Target, the protein-export protein SecB from Chromohalobacter salexigens: MAEDNNQAAQGGNDAQNQLQFSMQRIYVKDISFESPNAPSVFQNAFKPKVGLDLNTTHKQVGENLYEVVVKVTAQVTNNEDGATAFLAEVEQAGLFRIAGLSDDQLDHTLGAFCPNMLFPYARECIDNLVNRGSFPPLMLSPVNFEGMYAQKKKRESEAAENAH

Starting minibinder: HRRLRIDPLALLIIRAFARAEYEDDATLEGLVQFLAGLNELEGGPVEVTDESRAEVRREVEEFRRQ

Folding the sequences together gives this model.
């Protein structure tokens, strides 16, 4: 009885079948760590200057199937002598099944929400690499992916107006 | 300004968020801001309040109990 009701409800509710969002897999595509001045870097007082680069990309890889990649690059220099302490990088990916969204909703989801879901995984990977390099933890600020997306769309809109 | 609305698409997104391995206050705020952005695509500016954040948090927690 409950099983038949579930099948009937699913079969009779096309709105549920139209809307899909699920994260199918989470995986690292690339990871690297370099400590080019070890062990001498450990002899100085550590006054880190953190350079952080963040890029997001997405592409369709199948029907209703999208890969989203958040690339986080941390370059840390020691202000005492200006030498590089370490370089850490991760390409954190997720495979998403998404259906039933408008083009604008889809672009927004891939450009802001999916990176927001992936970033904590990327941050953990970076933290692990930094720890394995015998350096103190990075205290990365939160990332506003919605704000980054909004600014990207504003720049794209202005470029399109100028190109016509 | 309109209030944040949790429509069927928002519930689907919240469900996916609730199933993710990591959640902290920053990623929850990211979810809330994203949902407001989705609302704005359909009807103009949306006000996000502490009540909005609490409502989204309750929905996330409800899905996690399932």
């Amino acid at each position: 009885m409950a099983e038949d009701n579930n099948q009937a409800a699913q079969g009779g509710n096309d709105a549920q079948n139209q809307l899909q969002f699920s994260m199918q897999r989470i995986y690292v595509k690339d990871i690297s760590f370099e400590s080019p001045n070890a062990p001498s870097v450990f002899q100085n007082a550590f006054k880190p200057k953190v350079g952080l680069d963040l890029n997001t990309t997405h592409k369709q890889v199948g029907e209703n199937l999208y890969e989203v990649v958040v690339k986080v690059t941390a370059q840390v220099t020691n202000n005492e002598d200006g030498a590089t302490a370490f370089l850490a990088e991760v390409e954190q990916a997720g495979l998403f099944r998404i259906a039933g969204l408008s083009d604008d909703q889809l672009d927004h989801t891939l450009g802001a929400f999916c990176p927001n879901m992936l970033f904590p995984y990327a941050r953990e990977c970076i933290d692990n690499l930094v720890n394995r390099g015998s350096f103190p933890p990075l205290m990365l600020s939160p990332v506003n992916f919605e704000g980054m997306y909004a600014q990207k769309k504003k720049r794209e809109s202005e470029a399109a107006e100028n190109a016509h | 300004h309109r209030r944040l609305r949790i429509d069927p698409l928002a519930l689907l997104i919240i469900r996916a968020f609730a199933r993710a391995e990591y959640e902290d206050d920053a990623t929850l705020e990211g979810l809330v801001q994203f949902l407001a952005g989705l609302n704005e695509l359909e009807g103009g500016p949306v006000e996000v309040t502490d009540e909005s954040r609490a409502e989204v948090r309750r929905e996330v927690e409800e899905f996690r109990r399932q």

All structures and binding effects here are computed predictions, not measurements.

## Variant 1

Problem: Which better describes the binder's Glu42Tyr variant in the predictions: stronger than the starting design, or weaker?

Solution: Neither; it is predicted to bind about equally. In the binder's second helix, Glu42 only grazes target Gln105, whereas tyrosine rests against it and hydrogen-bonds to target Ser102. The binder's connecting loop loses contacts with target Tyr121, which may offset the gain. The starting design remains the current lead.

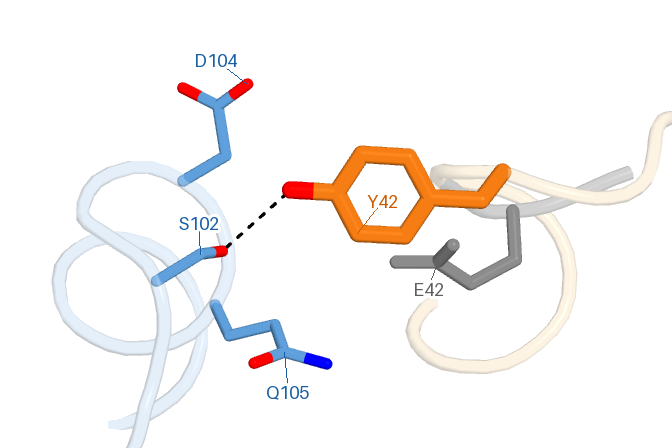
Glu42Tyr near target Ser102 and Gln105, with the old binder overlaid on the new pose, the old side chain gray, the new one orange and target residues blue. Only one of the repeated predictions is pictured each time, with dashes for its possible hydrogen bonds; the text follows the consensus of the predictions, so the two can differ.

## Variant 2

Problem: Are Leu12Met, Thr27Leu and Phe34Gln together predicted to make a better binder?

Solution: No, a far worse one. In the second helix, binder Phe34 lies against target His108, Thr109 and Phe113. Glutamine leaves the first two and hydrogen-bonds to the target backbone, probably a poor trade for a large nonpolar ring. Binder Leu27 loses threonine's backbone hydrogen bond to target Asn116, and Met12, in the binder's first helix, loses target Phe21. No single swap can be blamed.

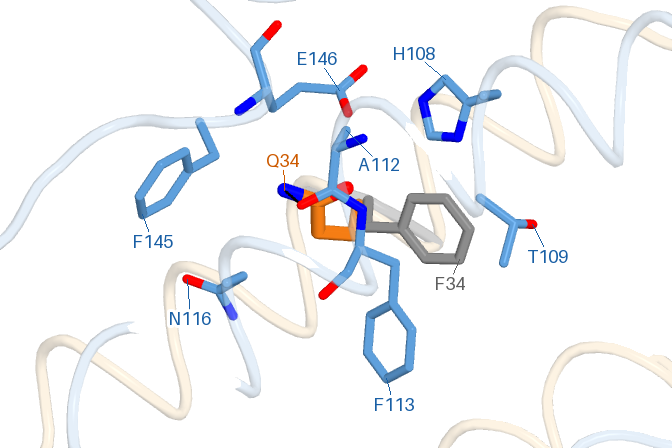
Phe34Gln beside target His108, Thr109, Ala112 and Phe113.

## Variant 3

Problem: Would Ala16Asp, Phe17Leu and Tyr22Lys be expected to make binding worse or better?

Solution: Far worse, by prediction. In the first helix, binder Ala16 touches target Phe21. Aspartate reaches further and hydrogen-bonds to the backbone of target Met23, but its charge may be costly in these oily surroundings. Binder Leu17 gives up phenylalanine's contact with target Phe113. In the loop, binder Lys22 replaces tyrosine's hydrogen bond to target Glu124 with a salt bridge, which does not rescue the combination.

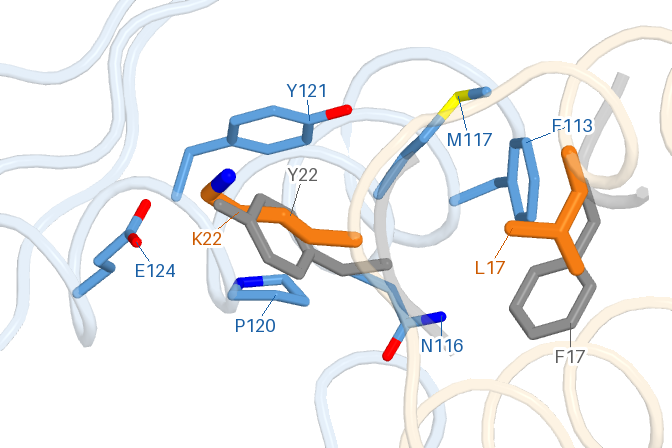
Tyr22Lys and Phe17Leu with target Phe113, Met117, Tyr121 and Glu124.

## Variant 4

Problem: Briefly, what do Leu31Ser, Gln33Arg and Leu38Gln do to predicted binding?

Solution: They impair it. All three lie in the second helix. Binder Leu31 sits against target Phe113, which serine scarcely reaches. Binder Arg33 stays beside target Glu146 and adds a hydrogen bond to target Asn144, while binder Gln38 adds bonds to target Gln105, His108 and Thr109. Polar groups must shed water to pair up, so these bonds may not repay the loss of two leucines. The salt bridge from binder Asp24 to target Arg123 also disappears.

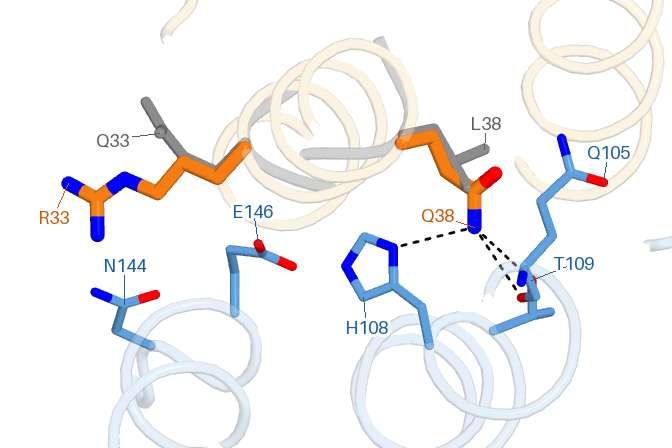
Leu38Gln and Gln33Arg with target Gln105, His108, Thr109, Asn144 and Glu146.

## Variant 5

Problem: How does the variant with Leu12Met, Tyr22Phe and Phe34Ala compare with the current lead in predicted affinity?

Solution: It falls short. Binder Ala34 retains target Phe113 but loses target His108 and Thr109. Binder Phe22 lacks the hydroxyl for bonding to target Glu124, and binder Met12 only brushes the target's Leu19 to Phe21 stretch, where leucine nestles. Both variants that remove the ring at binder position 34 fare badly, suggesting that it matters, although neither isolates it.

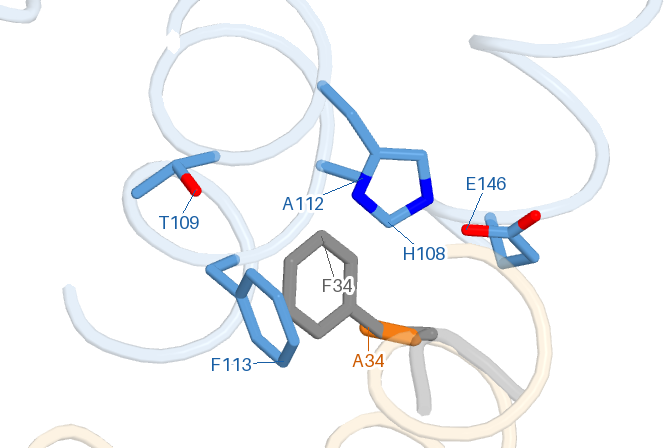
Phe34Ala beside target His108, Thr109 and Phe113.

## Variant 6

Problem: Explain whether the Gly37Tyr variant gains or loses predicted affinity compared with the current lead.

Solution: It loses a great deal. Binder Gly37, in the second helix, hardly meets target His108 and Glu146. Tyrosine presses against that histidine and hydrogen-bonds to it, but binder Leu38 loses the histidine, binder Gln33 loses target Glu146, and binder Ile13 loses target Phe21. The bulky ring probably disturbs how the helices settle onto the target.

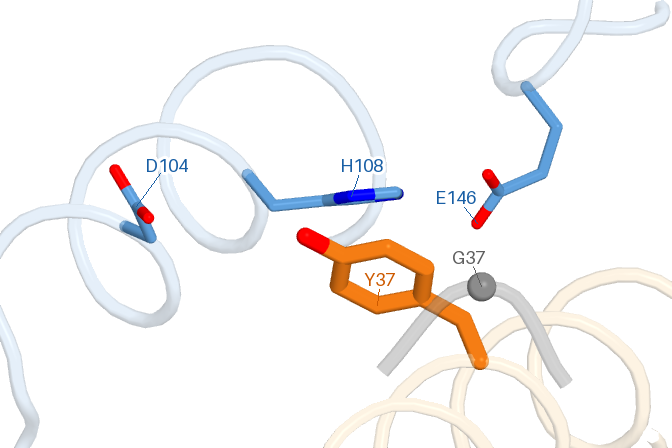
Gly37Tyr with target Asp104, His108 and Glu146.

## Variant 7

Problem: Is the variant with Thr27Leu, Gly30Leu and Leu38Gln modelled as a stronger binder than the current lead, or a weaker one?

Solution: A much weaker one. Binder position 27 shifts from target Pro120 to Pro142 and loses its backbone hydrogen bond to target Asn116. Binder Leu30 now leans on target Asn116 and Asn144, where glycine makes little contact, and binder Gln38 repeats its earlier hydrogen bonds. Crowding near target Asn116 is a plausible cause, but the effects cannot be separated.

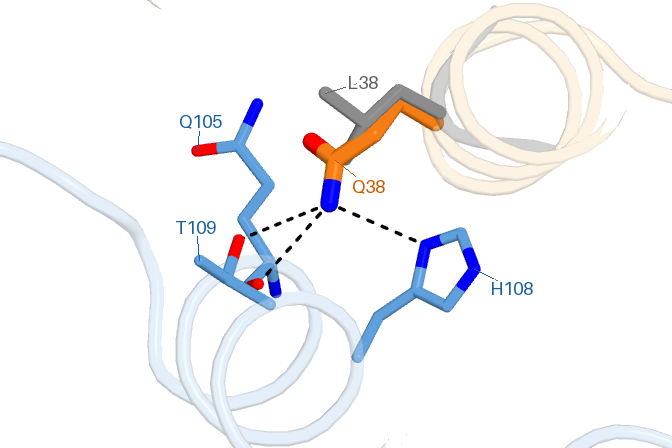
Leu38Gln with target Gln105, His108 and Thr109.

## Variant 8

Problem: Do Pro8Arg, Tyr22Ile and Leu41Arg make this a better binder in the predictions?

Solution: Yes, they do. Late in the second helix, binder Leu41 touches target Asp104 and Gln105. Arginine instead forms a salt bridge with target Glu146, hydrogen-bonds to target His108 and meets target Tyr149, so a long cationic side chain seems to suit this site. Binder Ile22 gives up target Glu124 but adds nonpolar contact with target Met117. Binder position 8 stays marginal to the interface. The credit cannot be divided, and all three swaps enter the current lead.

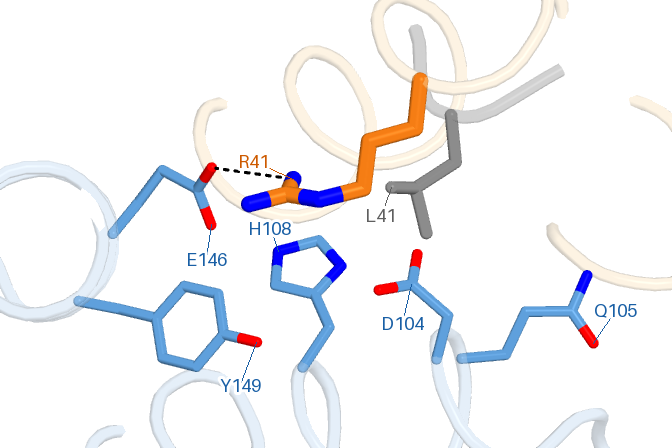
Leu41Arg with target His108, Glu146 and Tyr149.

## Variant 9

Problem: Would Leu12Met, Ala20Leu and Thr27Ser make predicted binding worse or better?

Solution: Neither, to any clear degree. Binder Met12 adds target Gln20 to leucine's contacts. In the loop, binder Leu20 trades a backbone hydrogen bond to target Tyr121 for contact with target Met23 and Met117. Binder Ser27 keeps the backbone bond to target Asn116 but loses threonine's packing, and binder Asp24 and Arg41 lose their salt bridges. Gains and losses may cancel, and the current lead stands.

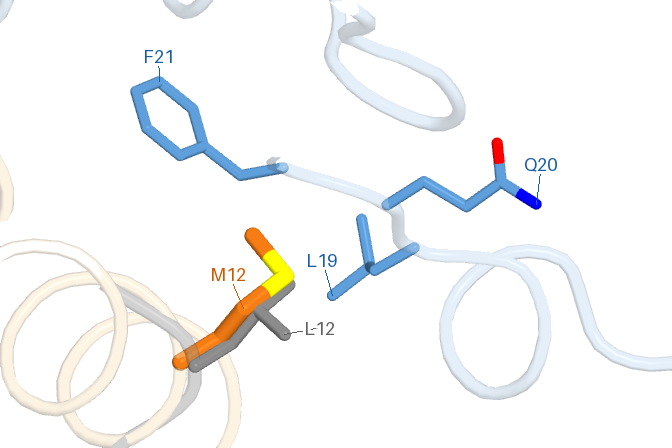
Leu12Met beside target Leu19, Gln20 and Phe21.

## Variant 10

Problem: In brief, how do Leu12Met, Glu23Gln and Thr27Ser affect computed binding?

Solution: They improve it slightly. Binder Met12 again adds target Gln20, and binder Ser27 again keeps the backbone bond to target Asn116. This time the salt bridges survive. Binder loop position 23 has no lasting target contact before or after, so contacts do not explain any part it plays. All three swaps join the current lead.

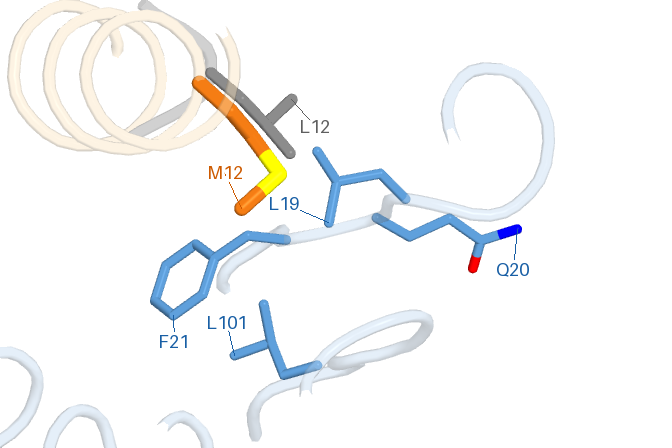
Leu12Met with target Leu19, Gln20, Phe21 and Leu101.

## Variant 11

Problem: How does predicted affinity with Ile13Phe, Phe17Trp and Gln23Leu compare with that of the current lead?

Solution: It matches closely. Both first-helix swaps keep target Phe113 and extend the footprint: binder Phe13 adds target Thr109, and binder Trp17 adds target Asn116 and Met117. Binder Leu23 finds no stable partner. Meanwhile binder Ala26 loses target Pro142, and the backbone bond to target Asn116 passes from binder Ser27 to Gly30, perhaps because the added bulk shifts the second helix. The current lead is unchanged.

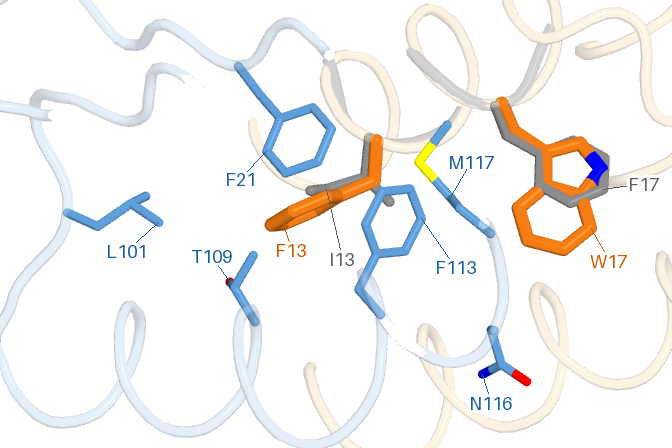
Phe17Trp and Ile13Phe with target Thr109, Phe113, Asn116 and Met117.

## Variant 12

Problem: Explain whether Ile13Phe alone gains or loses predicted affinity relative to the current lead.

Solution: It gains affinity in the prediction. Binder Ile13 touches only target Phe113, while phenylalanine also reaches target Thr109, probably covering this surface more fully. The gain comes even though binder Phe17 loosens its contact with target Phe113. This suggests that Phe17Trp, Gln23Leu or both mask the benefit in the previous variant. Ile13Phe is carried forward.

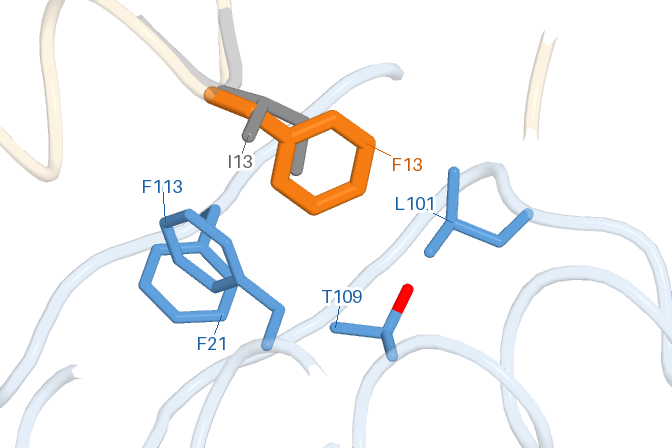
Ile13Phe among target Phe21, Leu101, Thr109 and Phe113.

## Variant 13

Problem: Which better describes the Phe13Tyr variant as modelled: a stronger binder than the current lead, or a weaker one?

Solution: Neither; predicted binding is about equivalent. Tyrosine keeps the ring's contacts with target Thr109 and Phe113 and adds a hydrogen bond to that threonine. The ring appears to do the useful work, while the new bond may only repay the cost of taking a hydroxyl out of water. The current lead keeps phenylalanine.

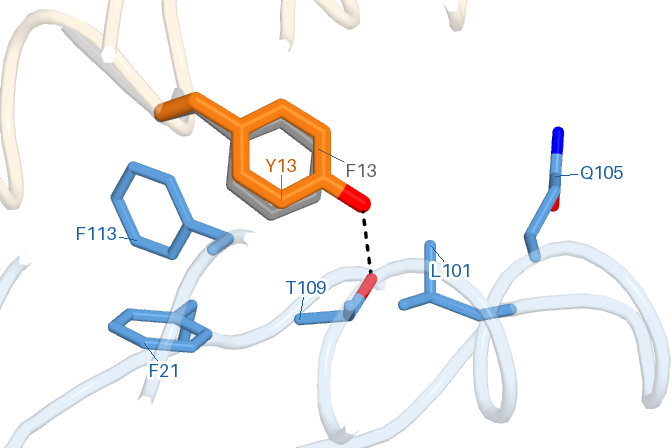
Phe13Tyr with target Gln105, Thr109 and Phe113.

## Variant 14

Problem: Are His1Ser, Ser27Thr and Gly37Ala expected to make a better binder?

Solution: No, it is predicted to be much the same. Binder Thr27 regains packing against target Asn116 and Pro120, and binder Ala37 firms up glycine's faint contact with target Glu146, although binder Arg41 loses its salt bridge to that glutamate. The binder's first residue has no consistent contact either way. Unlike tyrosine, alanine seems small enough for position 37, at least in this combination. None of these swaps is kept.

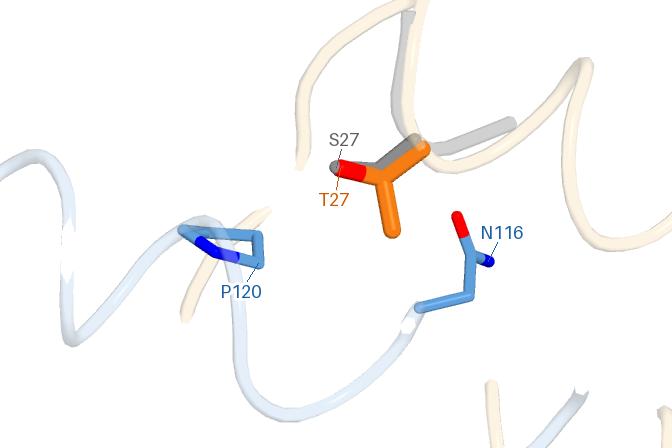
Ser27Thr beside target Asn116 and Pro120.

## Variant 15

Problem: Would Phe17Tyr, Arg19Gln and Ala20Leu make modelled binding worse or better?

Solution: Neither; it stays about level. Binder Tyr17 settles against target Phe113, and binder Leu20 against target Met23, Met117 and Tyr121, all of which the old residues only skim. Binder position 19, in the first helix, remains without a steady partner. Binder Arg41 loses its hydrogen bond and salt bridge, possibly cancelling the added packing. The current lead stays.

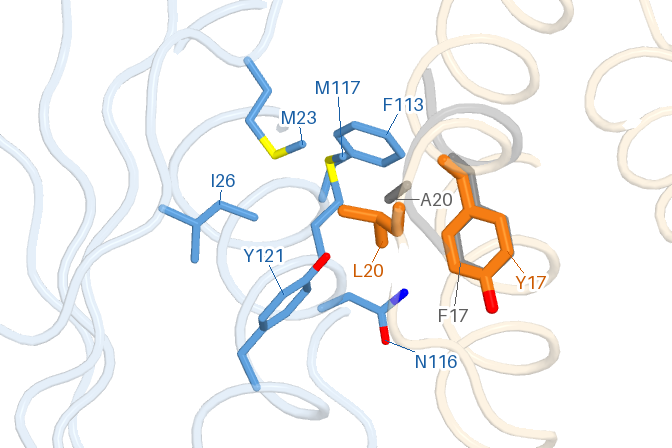
Ala20Leu and Phe17Tyr with target Met23, Phe113, Met117 and Tyr121.

## What the predictions favor

The best design overall is variant 12, which carries Pro8Arg, Leu12Met, Ile13Phe, Tyr22Ile, Glu23Gln, Thr27Ser and Leu41Arg. It is predicted to bind far better than the starting design, and its interface is modelled with confidence.

Final sequence: HRRLRIDRLALMFIRAFARAEIQDDASLEGLVQFLAGLNEREGGPVEVTDESRAEVRREVEEFRRQ

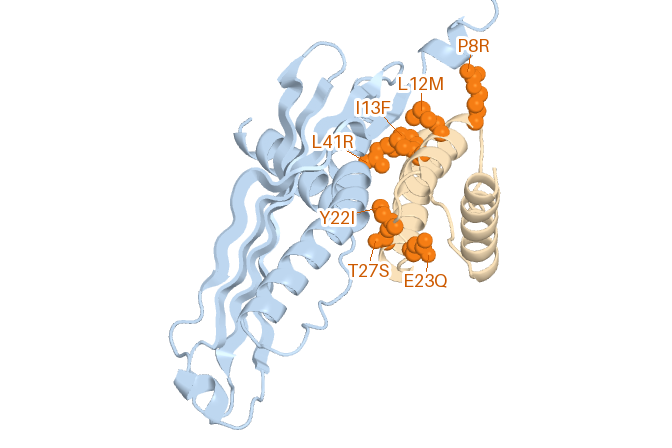
The whole final complex, with the target pale blue, the binder pale orange and side chains that differ from the start as orange spheres.

The predictions favor a nonpolar core around target Phe113, built from binder Phe13, Ala16, Leu31 and Phe34, with binder Leu9 and Met12 covering the target's Leu19 to Phe21 stretch. An aromatic ring at binder position 13 is the only gain isolated by a single swap.

Around that core, grouped swaps suggest isoleucine at binder position 22, serine or threonine at 27 with its backbone bonded to target Asn116, and arginine at 41 facing target His108 and Glu146. Binder Asp24 supplies a salt bridge to target Arg123.

The predictions argue against a bulky residue at binder position 37. Less certainly, they disfavor combinations that put charge at 16, place leucine at 27 or 30, make 31 or 38 polar, or remove the ring at 34. They favor preserving nonpolar packing over trading it for extra hydrogen bonds.